# Substitutions in an antibody Fv against a FeoA-like protein

The target is the ferrous iron transporter FeoA-like domain-containing protein from Desulfovibrionaceae.

Target sequence: MKKTLNTILAGANACVVTIDAGRCATTRLESLGVYPGTKLAVVVNAGRGPMIISIGDGRLILERGIAIKVIVH

Starting Fv, with the heavy chain (HC) and light chain (LC) each numbered sequentially: VH: EVQLVQSGAEVKKPGSSVKVSCKASGYTFTFYVMHWVRQAPGQGLEWIGEIIPQIDLTKYNQKFKDRATLTVDKSTSTAYMELSSLRSEDTAVYYCARIVEGEPDDYLGVWGQGTLVTVSS VL: DIQMTQSPSSVSASVGDRVTITCKASQSISDYRAWYQQKPGKSPKLLIYKGSNLASGVPSRFSDSGSGTDFTLTISSLQPEDFATYFCQQVYDSPFTFGGGTKVEIK

Co-folded model of the target and the binder:
Amino acid sequence: MKKTLNTILAGANACVVTIDAGRCATTRLESLGVYPGTKLAVVVNAGRGPMIISIGDGRLILERGIAIKVIVH
Amino acid sequence: EVQLVQSGAEVKKPGSSVKVSCKASGYTFTFYVMHWVRQAPGQGLEWIGEIIPQIDLTKYNQKFKDRATLTVDKSTSTAYMELSSLRSEDTAVYYCARIVEGEPDDYLGVWGQGTLVTVSS
Amino acid sequence: DIQMTQSPSSVSASVGDRVTITCKASQSISDYRAWYQQKPGKSPKLLIYKGSNLASGVPSRFSDSGSGTDFTLTISSLQPEDFATYFCQQVYDSPFTFGGGTKVEIK
């Protein structure tokens, strides 16, 4: 079943299915490496505060409210 | 308390430039997109552009792309809007505005107090 | 660019009246829209975002309804503090265009 990125525990991987946002906000996230088919790893998820994810050799800090809009598998 | 405090009013001659500052406080500056919007006297709102402070990525309304420059100084949590080749029709109040928390989309939840720029000979 | 056509340009109303303001987008923007209130000499204030979400501190007499192309801001019972100018905005794609505004004036 599909989950939201904020529910993925630190140390786990996920694959992006879609982004629940408008065209501009979606394009913005895609320019940061978050697009359908992206494989990412959750580095930090303390249950509150921003998340840190790893995409390739890069790191990205995501606000939790944005992470809930990233649908993953 | 989240606040955006803008620089003071300016009177400029046609052909000159203006640089408006927007000092942010009460939040992590690099986490949120900053927008610039203007309003000519008695008129509606017009979007100028946006900047993602973390990566200095800008997007402009095509109308302004040749004359507007958006920048940030992350060390002072300050956004800047520079508009060059000023004309009388650039007379307006210029606002900075930050997006709401918890949404990827650009709903403008926090606004600066506005900066009146008057362009006259 | 997505055009936002807002009507009416002004409304004369009394305290307690129901006021409706409409916006039409030139293409579907789904619920990626916002409404702002602006009083003279003040910055705009976000009222409603992403369809029907009320911004913090906004009273429940303000509501949004409609489709991705045609939508309405309703003030169910106008209060003295509601005399202001209202703007819709689409936030689906840049440039993030605003409606022309509706001035709500005391009758």

Every structure and effect described here comes from computational prediction, with nothing measured.

## 1. HC Y32N and LC Y32H

This variant replaces a tyrosine in each of CDR-H1 and CDR-L1. HC Tyr32 lies against target Glu63 and hydrogen-bonds to it, while LC Tyr32 covers target Ala21 and Gly22 and hydrogen-bonds to the Ala21 backbone.

The predicted call on the pair is far worse binding. The variant cannot be placed reliably on the target, so its contacts are unknown. The shorter side chains probably cannot combine packing and hydrogen bonding as the tyrosines do, though either substitution could be responsible. The starting design remains the parent sequence.

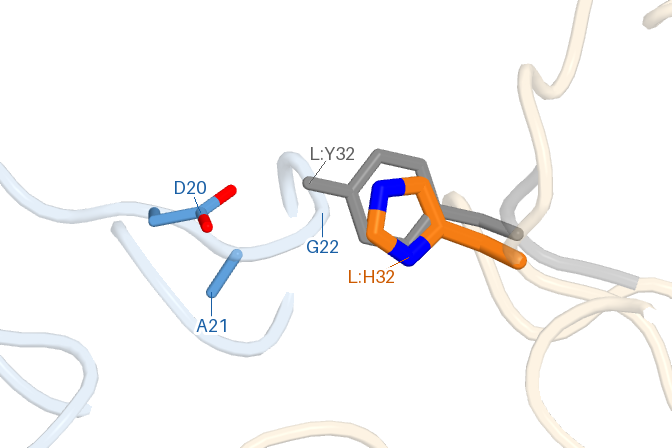
LC Y32H is shown near target Asp20, Ala21 and Gly22, with the old side chain gray, the new one orange and target residues blue. Throughout, dashed lines are the polar contacts of just the one model drawn; the description keeps to bonds found in a majority of the models.

## 2. HC T28E and HC F31I

Both positions are in CDR-H1. HC Thr28 has no stable contact with the target, and HC Phe31 rests on target Pro50 and Ile61.

What these substitutions do to predicted binding is strengthen it. HC Glu28 makes no lasting contact either, but HC Ile31 keeps both hydrophobic partners and adds target Glu63. In CDR-H2, HC Gln54 now meets target Ile61 and hydrogen-bonds to its backbone. A compact, branched side chain may let both loops settle against this target strand, although this variant alone cannot apportion the gain. Both substitutions enter the parent sequence.

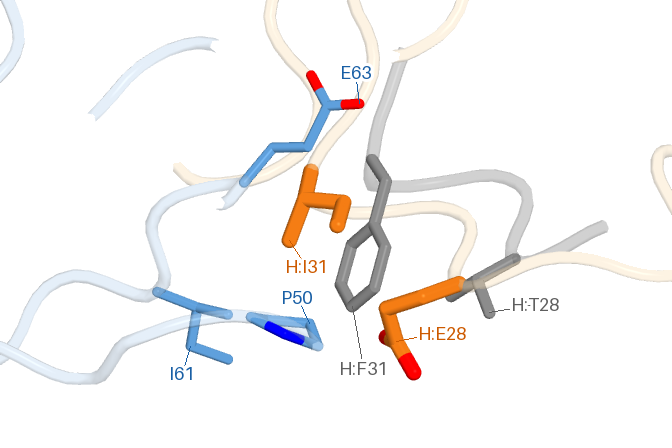
HC F31I and HC T28E are shown with target Pro50, Ile61 and Glu63.

## 3. HC E101I and HC P104F

In CDR-H3, HC Glu101 sits near the like charge of target Glu63. HC Pro104 contacts target Ala21, Ile66 and Lys69, and its backbone hydrogen-bonds to target Arg28.

Versus the parent sequence, the variant is predicted to bind far worse. HC Ile101 finds no steady partner. HC Phe104 keeps the backbone bond but lies against target Ala25, Arg28, Leu29 and Ile66. Further away, HC Ile31 loses target Pro50, and HC Gln54 lets go of target Ile61. The large ring may displace the heavy chain, outweighing any relief of charge repulsion, but the two effects are not separated. Neither substitution is kept.

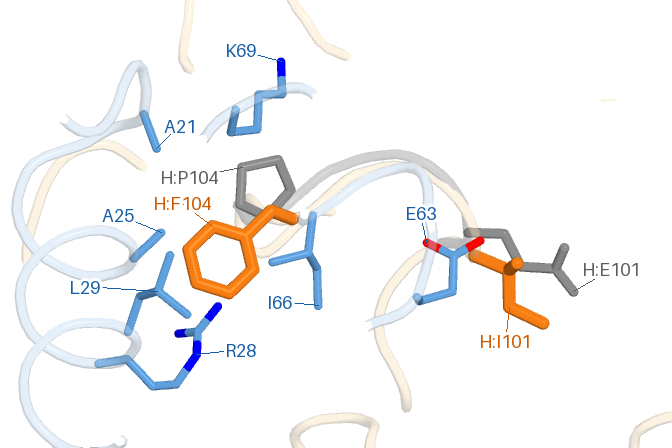
HC P104F and HC E101I are shown with target Ala21, Ala25, Arg28, Leu29, Glu63, Ile66 and Lys69.

## 4. HC T30W

HC Thr30, in CDR-H1, makes no consistent contact with the target.

With T30W in place, the target is expected to be engaged less well than by the parent sequence. The tryptophan only grazes target Ile61, so it probably adds bulk without burying much useful surface. The contacts do not otherwise explain the loss, and threonine stays.

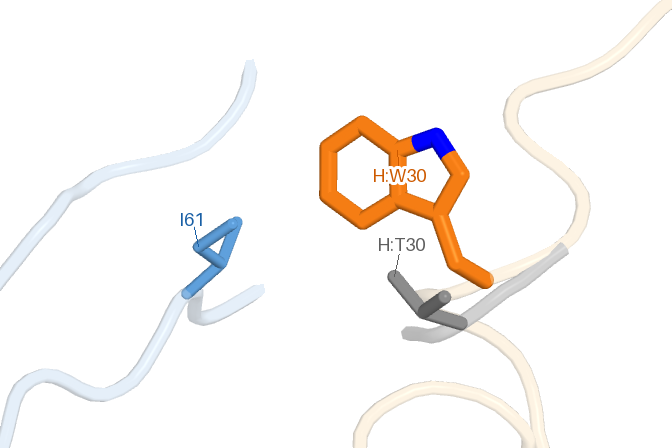
HC T30W is shown beside target Ile61.

## 5. HC I31T and HC G102R

HC Ile31 touches target Pro50, Ile61 and Glu63. HC Gly102, in CDR-H3, hydrogen-bonds through its backbone to that same glutamate.

Modelled binding after these substitutions is worse than that of the parent sequence. HC Thr31 reaches only target Ile61, against which HC Gln54 no longer packs. HC Arg102 meets target Gly65, and the backbone bond to target Glu63 is gone. Reduced hydrophobic coverage and the loss of glycine's backbone freedom are both plausible causes. The parent sequence is unchanged.

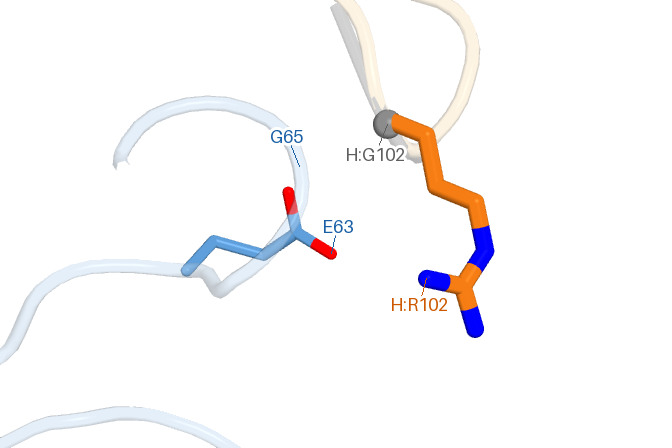
HC G102R is shown with target Glu63 and Gly65.

## 6. HC D105T

HC Asp105, in CDR-H3, sits against target Ala21 and hydrogen-bonds to the backbone of target Gly22, in the loop leading into a helix.

Following D105T, the target is predicted to be bound far worse than by the parent sequence. No dependable bound arrangement emerges, so the reason is uncertain. Threonine lacks the carboxylate and branches close to the backbone, and either feature might suit this loop poorly. Aspartate is retained.

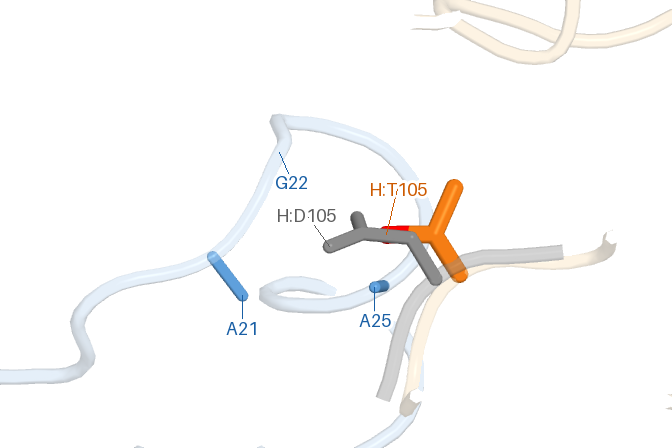
HC D105T is shown with target Ala21, Gly22 and Ala25.

## 7. HC I55L and HC D105N

HC Ile55, in CDR-H2, leans on Leu32 in a target helix. HC Asp105 holds the target loop at Ala21 and Gly22.

The computed call on this pair is far worse binding. HC Leu55 and HC Asn105 both reproduce the old contacts, including the hydrogen bond, and only the packing of HC Gln54 against target Ile61 disappears. That hardly explains so large a drop. The charge at HC 105 may matter, but the altered shape at HC 55 could also contribute. Neither substitution is carried forward.

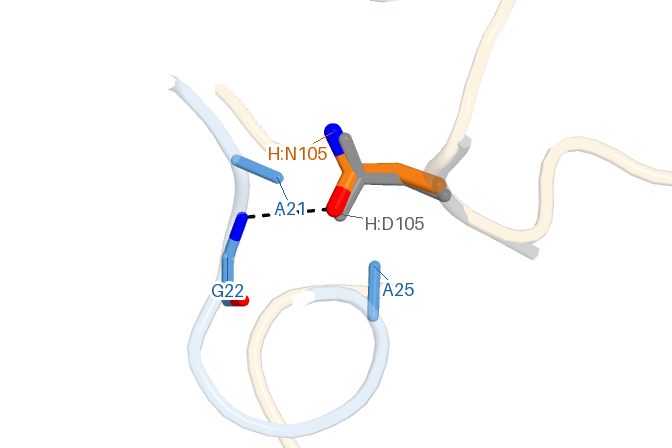
HC D105N is shown with target Ala21, Gly22 and Ala25.

## 8. HC I99R

HC Ile99 lies at the start of CDR-H3 and has no steady partner on the target.

What I99R does to modelled binding is strengthen it. The arginine forms a salt bridge with target Glu63 and packs against target Ile66. Its length appears to bring a positive charge within reach of the glutamate while offering aliphatic surface to the isoleucine. HC Arg99 joins the parent sequence.

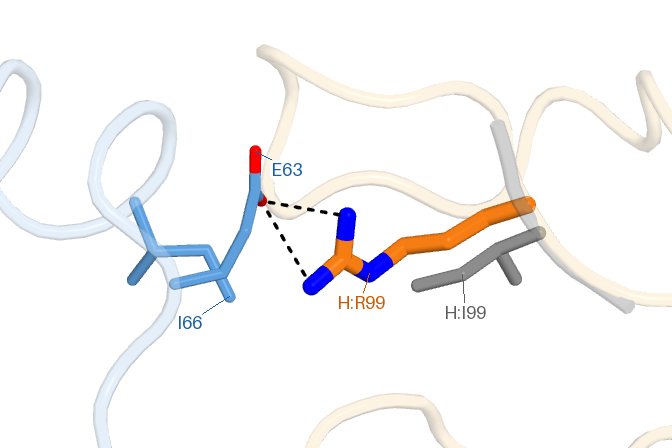
HC I99R is shown with target Glu63 and Ile66.

## 9. HC I31Y

This substitution puts a phenol ring where HC Ile31 contacts target Pro50, Ile61 and Glu63.

Versus the parent sequence, I31Y is predicted to bind worse. Tyrosine keeps target Pro50 and Ile61 but misses Glu63, and HC Gln54 loses its hydrogen bond to the target Ile61 backbone. The ring may be too large for CDR-H1 and CDR-H2 to seat well together. Isoleucine stays.

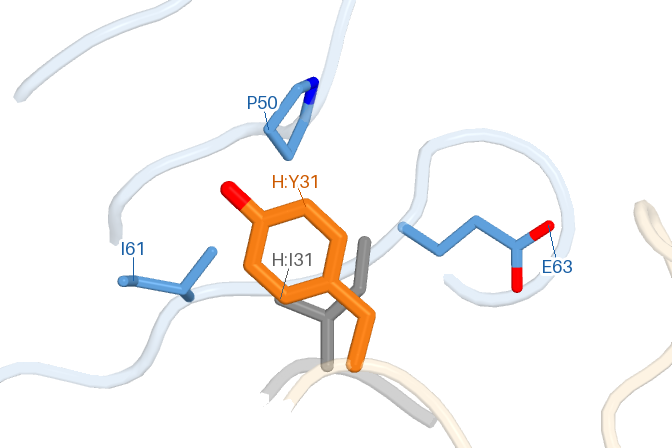
HC I31Y is shown with target Pro50, Ile61 and Glu63.

## 10. LC F96L

LC Phe96, in CDR-L3, presses against target Cys24 near the start of a helix.

With F96L in place, the target is predicted to be engaged better than by the parent sequence. Leucine only brushes target Cys24, so added contact does not explain the gain. A smaller hydrophobic side chain may ease crowding against the helix or between the antibody chains. LC Leu96 becomes part of the parent sequence.

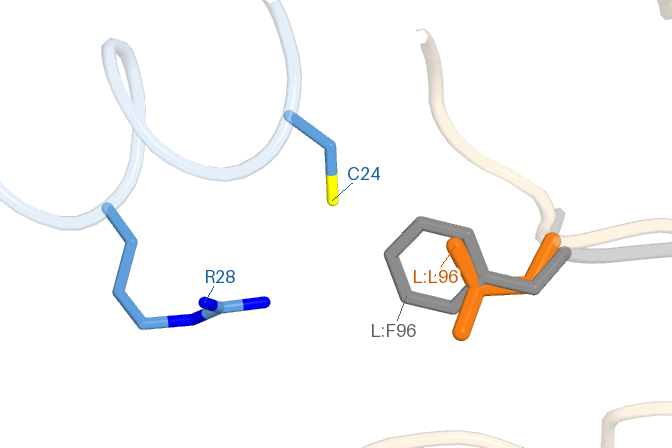
LC F96L is shown with target Cys24 and Arg28.

## 11. HC P104E

HC Pro104 nestles among target Ala21, Ile66 and Lys69, with a backbone hydrogen bond to target Arg28.

Predicted binding after P104E is worse than that of the parent sequence. Glutamate keeps the backbone bond and gains a salt bridge to target Arg28. It still touches target Ile66, but trades Ala21 and Lys69 for Ala25 and Leu29, much as phenylalanine does in variant 3. The shared shift suggests that proline's compact, rigid ring matters more here than an extra charge pair. Proline is retained.

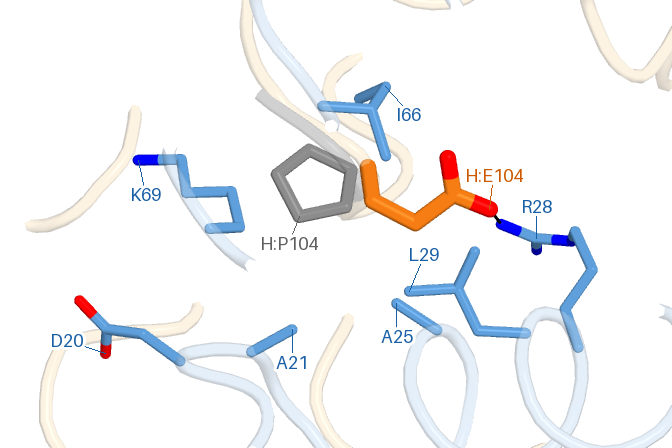
HC P104E is shown with target Asp20, Ala21, Ala25, Arg28, Leu29, Ile66 and Lys69.

## 12. HC I31F

The original phenylalanine returns in place of HC Ile31, which spans target Pro50, Ile61 and Glu63.

Following I31F, the target is expected to be bound worse than by the parent sequence. The ring contacts only target Pro50 and Ile61, and HC Gln54 stops packing against the latter. Because HC Glu28 is still present, this variant isolates HC 31 and supports a role for isoleucine in the gain of variant 2. Both aromatic replacements disturb HC Gln54, probably through their bulk. The reversion is dropped.

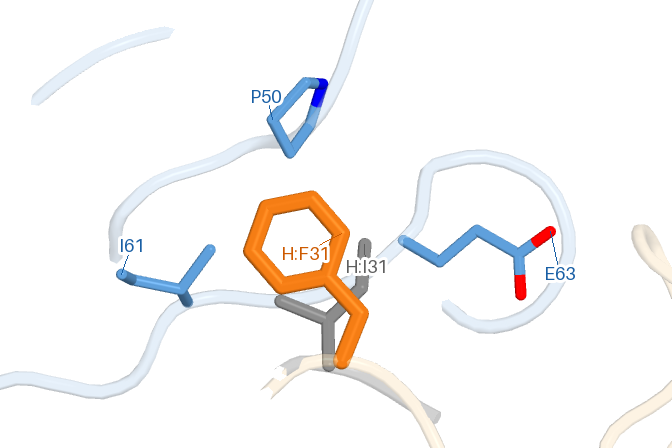
HC I31F is shown with target Pro50, Ile61 and Glu63.

## 13. HC D105S

Serine replaces HC Asp105, which touches target Ala21 and hydrogen-bonds to the target Gly22 backbone.

The predicted call on D105S is worse binding. Serine loses that bond and only skims target Gly22 and Ala25. LC Tyr32 gains a hydrogen bond to the target Gly22 backbone, which may soften the loss. The threonine, asparagine and serine variants all fall short, pointing to a preference for the carboxylate, so aspartate stays.

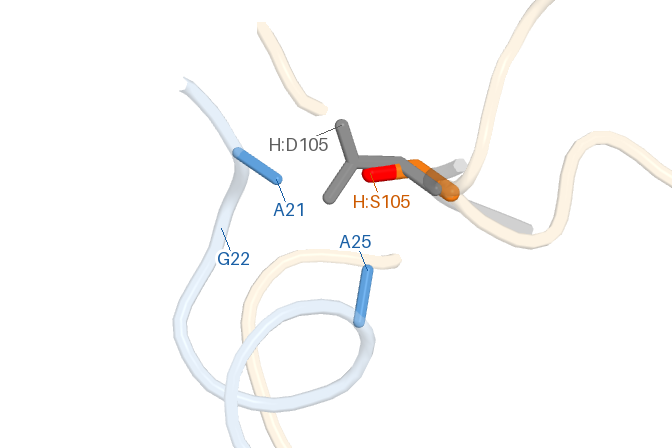
HC D105S is shown with target Ala21, Gly22 and Ala25.

## 14. HC V33Y

HC Val33, in CDR-H1, rests against target Arg28.

What V33Y does to predicted binding is weaken it greatly. Tyrosine also contacts target Arg28, so the contacts alone give no explanation. That arginine is already surrounded by HC Glu50, Ile52, Pro104 and Asp106, and a large ring probably crowds the arrangement. Valine is kept.

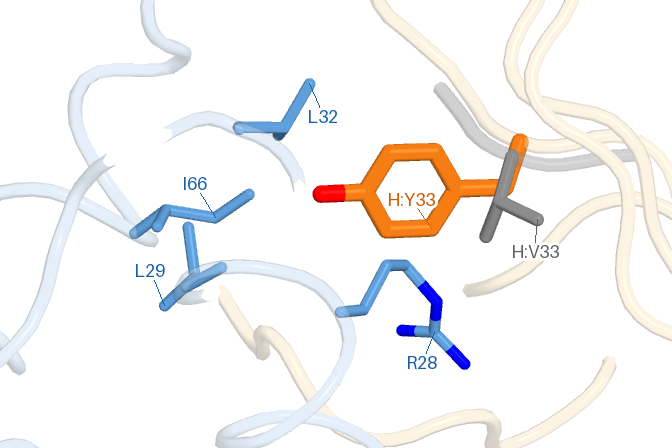
HC V33Y is shown with target Arg28, Leu29, Leu32 and Ile66.

## 15. HC E50D and HC E103Y

Both glutamates form salt bridges: HC Glu50 in CDR-H2 with target Arg28, and HC Glu103 in CDR-H3 with target Lys69.

Versus the parent sequence, the variant is predicted to bind about equally well. HC Asp50 preserves its salt bridge, while HC Tyr103 lies along target Lys69. HC Pro104 shifts from target Ala21 to Ala25, and LC Lys50 is no longer near the like charge of target Lys69. New packing and reduced repulsion may offset the lost salt bridge, though the two substitutions could also mask each other. The parent sequence stands.

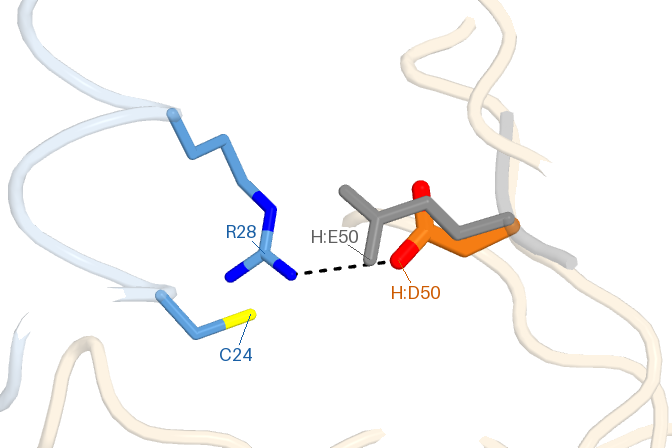
HC E50D is shown with target Cys24 and Arg28.

## The resulting design and what the target wants

The best design carries HC T28E, HC F31I, HC I99R and LC F96L. It is predicted to bind far better than the starting Fv, and its interface is modelled with confidence.

Final sequence: VH: EVQLVQSGAEVKKPGSSVKVSCKASGYEFTIYVMHWVRQAPGQGLEWIGEIIPQIDLTKYNQKFKDRATLTVDKSTSTAYMELSSLRSEDTAVYYCARRVEGEPDDYLGVWGQGTLVTVSS VL: DIQMTQSPSSVSASVGDRVTITCKASQSISDYRAWYQQKPGKSPKLLIYKGSNLASGVPSRFSDSGSGTDFTLTISSLQPEDFATYFCQQVYDSPLTFGGGTKVEIK

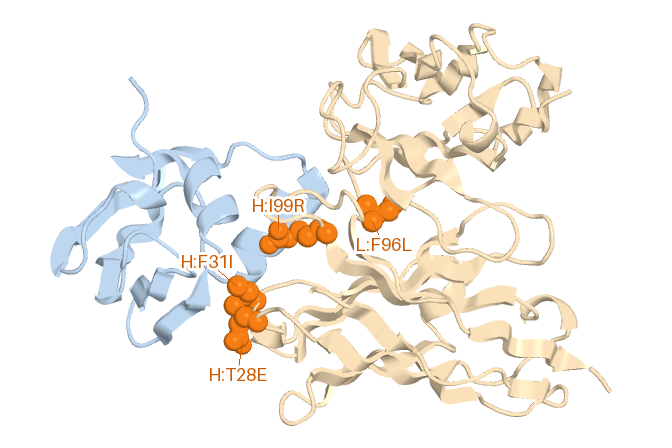
The whole final complex is shown with the target pale blue, the Fv pale orange and the side chains that differ from the start as orange spheres.

The predictions favor a binder that matches the target's charges. HC Glu50 and Asp106 pair with target Arg28, LC Asp93 with target Arg23, and HC Glu103 with target Lys69, although aspartate at HC 50 together with tyrosine at HC 103 is tolerated. Target Glu63 favors an arginine at HC 99, alongside hydrogen bonds from HC Tyr32 and the HC Gly102 backbone.

The target's exposed backbone also carries the interface. The stretch from Ala21 to Cys24 is held by HC Asp105, LC Tyr32 and LC Tyr92, and target Ile61 by HC Gln54. The predictions favor keeping aspartate at HC 105 and disfavor replacing both Tyr32 residues with smaller polar ones.

For packing, they favor compact hydrophobic side chains: isoleucine at HC 31, valine at HC 33, proline at HC 104 and leucine at LC 96. Aromatic bulk at these positions or at HC 30 is best avoided, with the evidence at HC 104 coming from a paired substitution. Glutamate at HC 104 is also disfavored, even though it adds a salt bridge.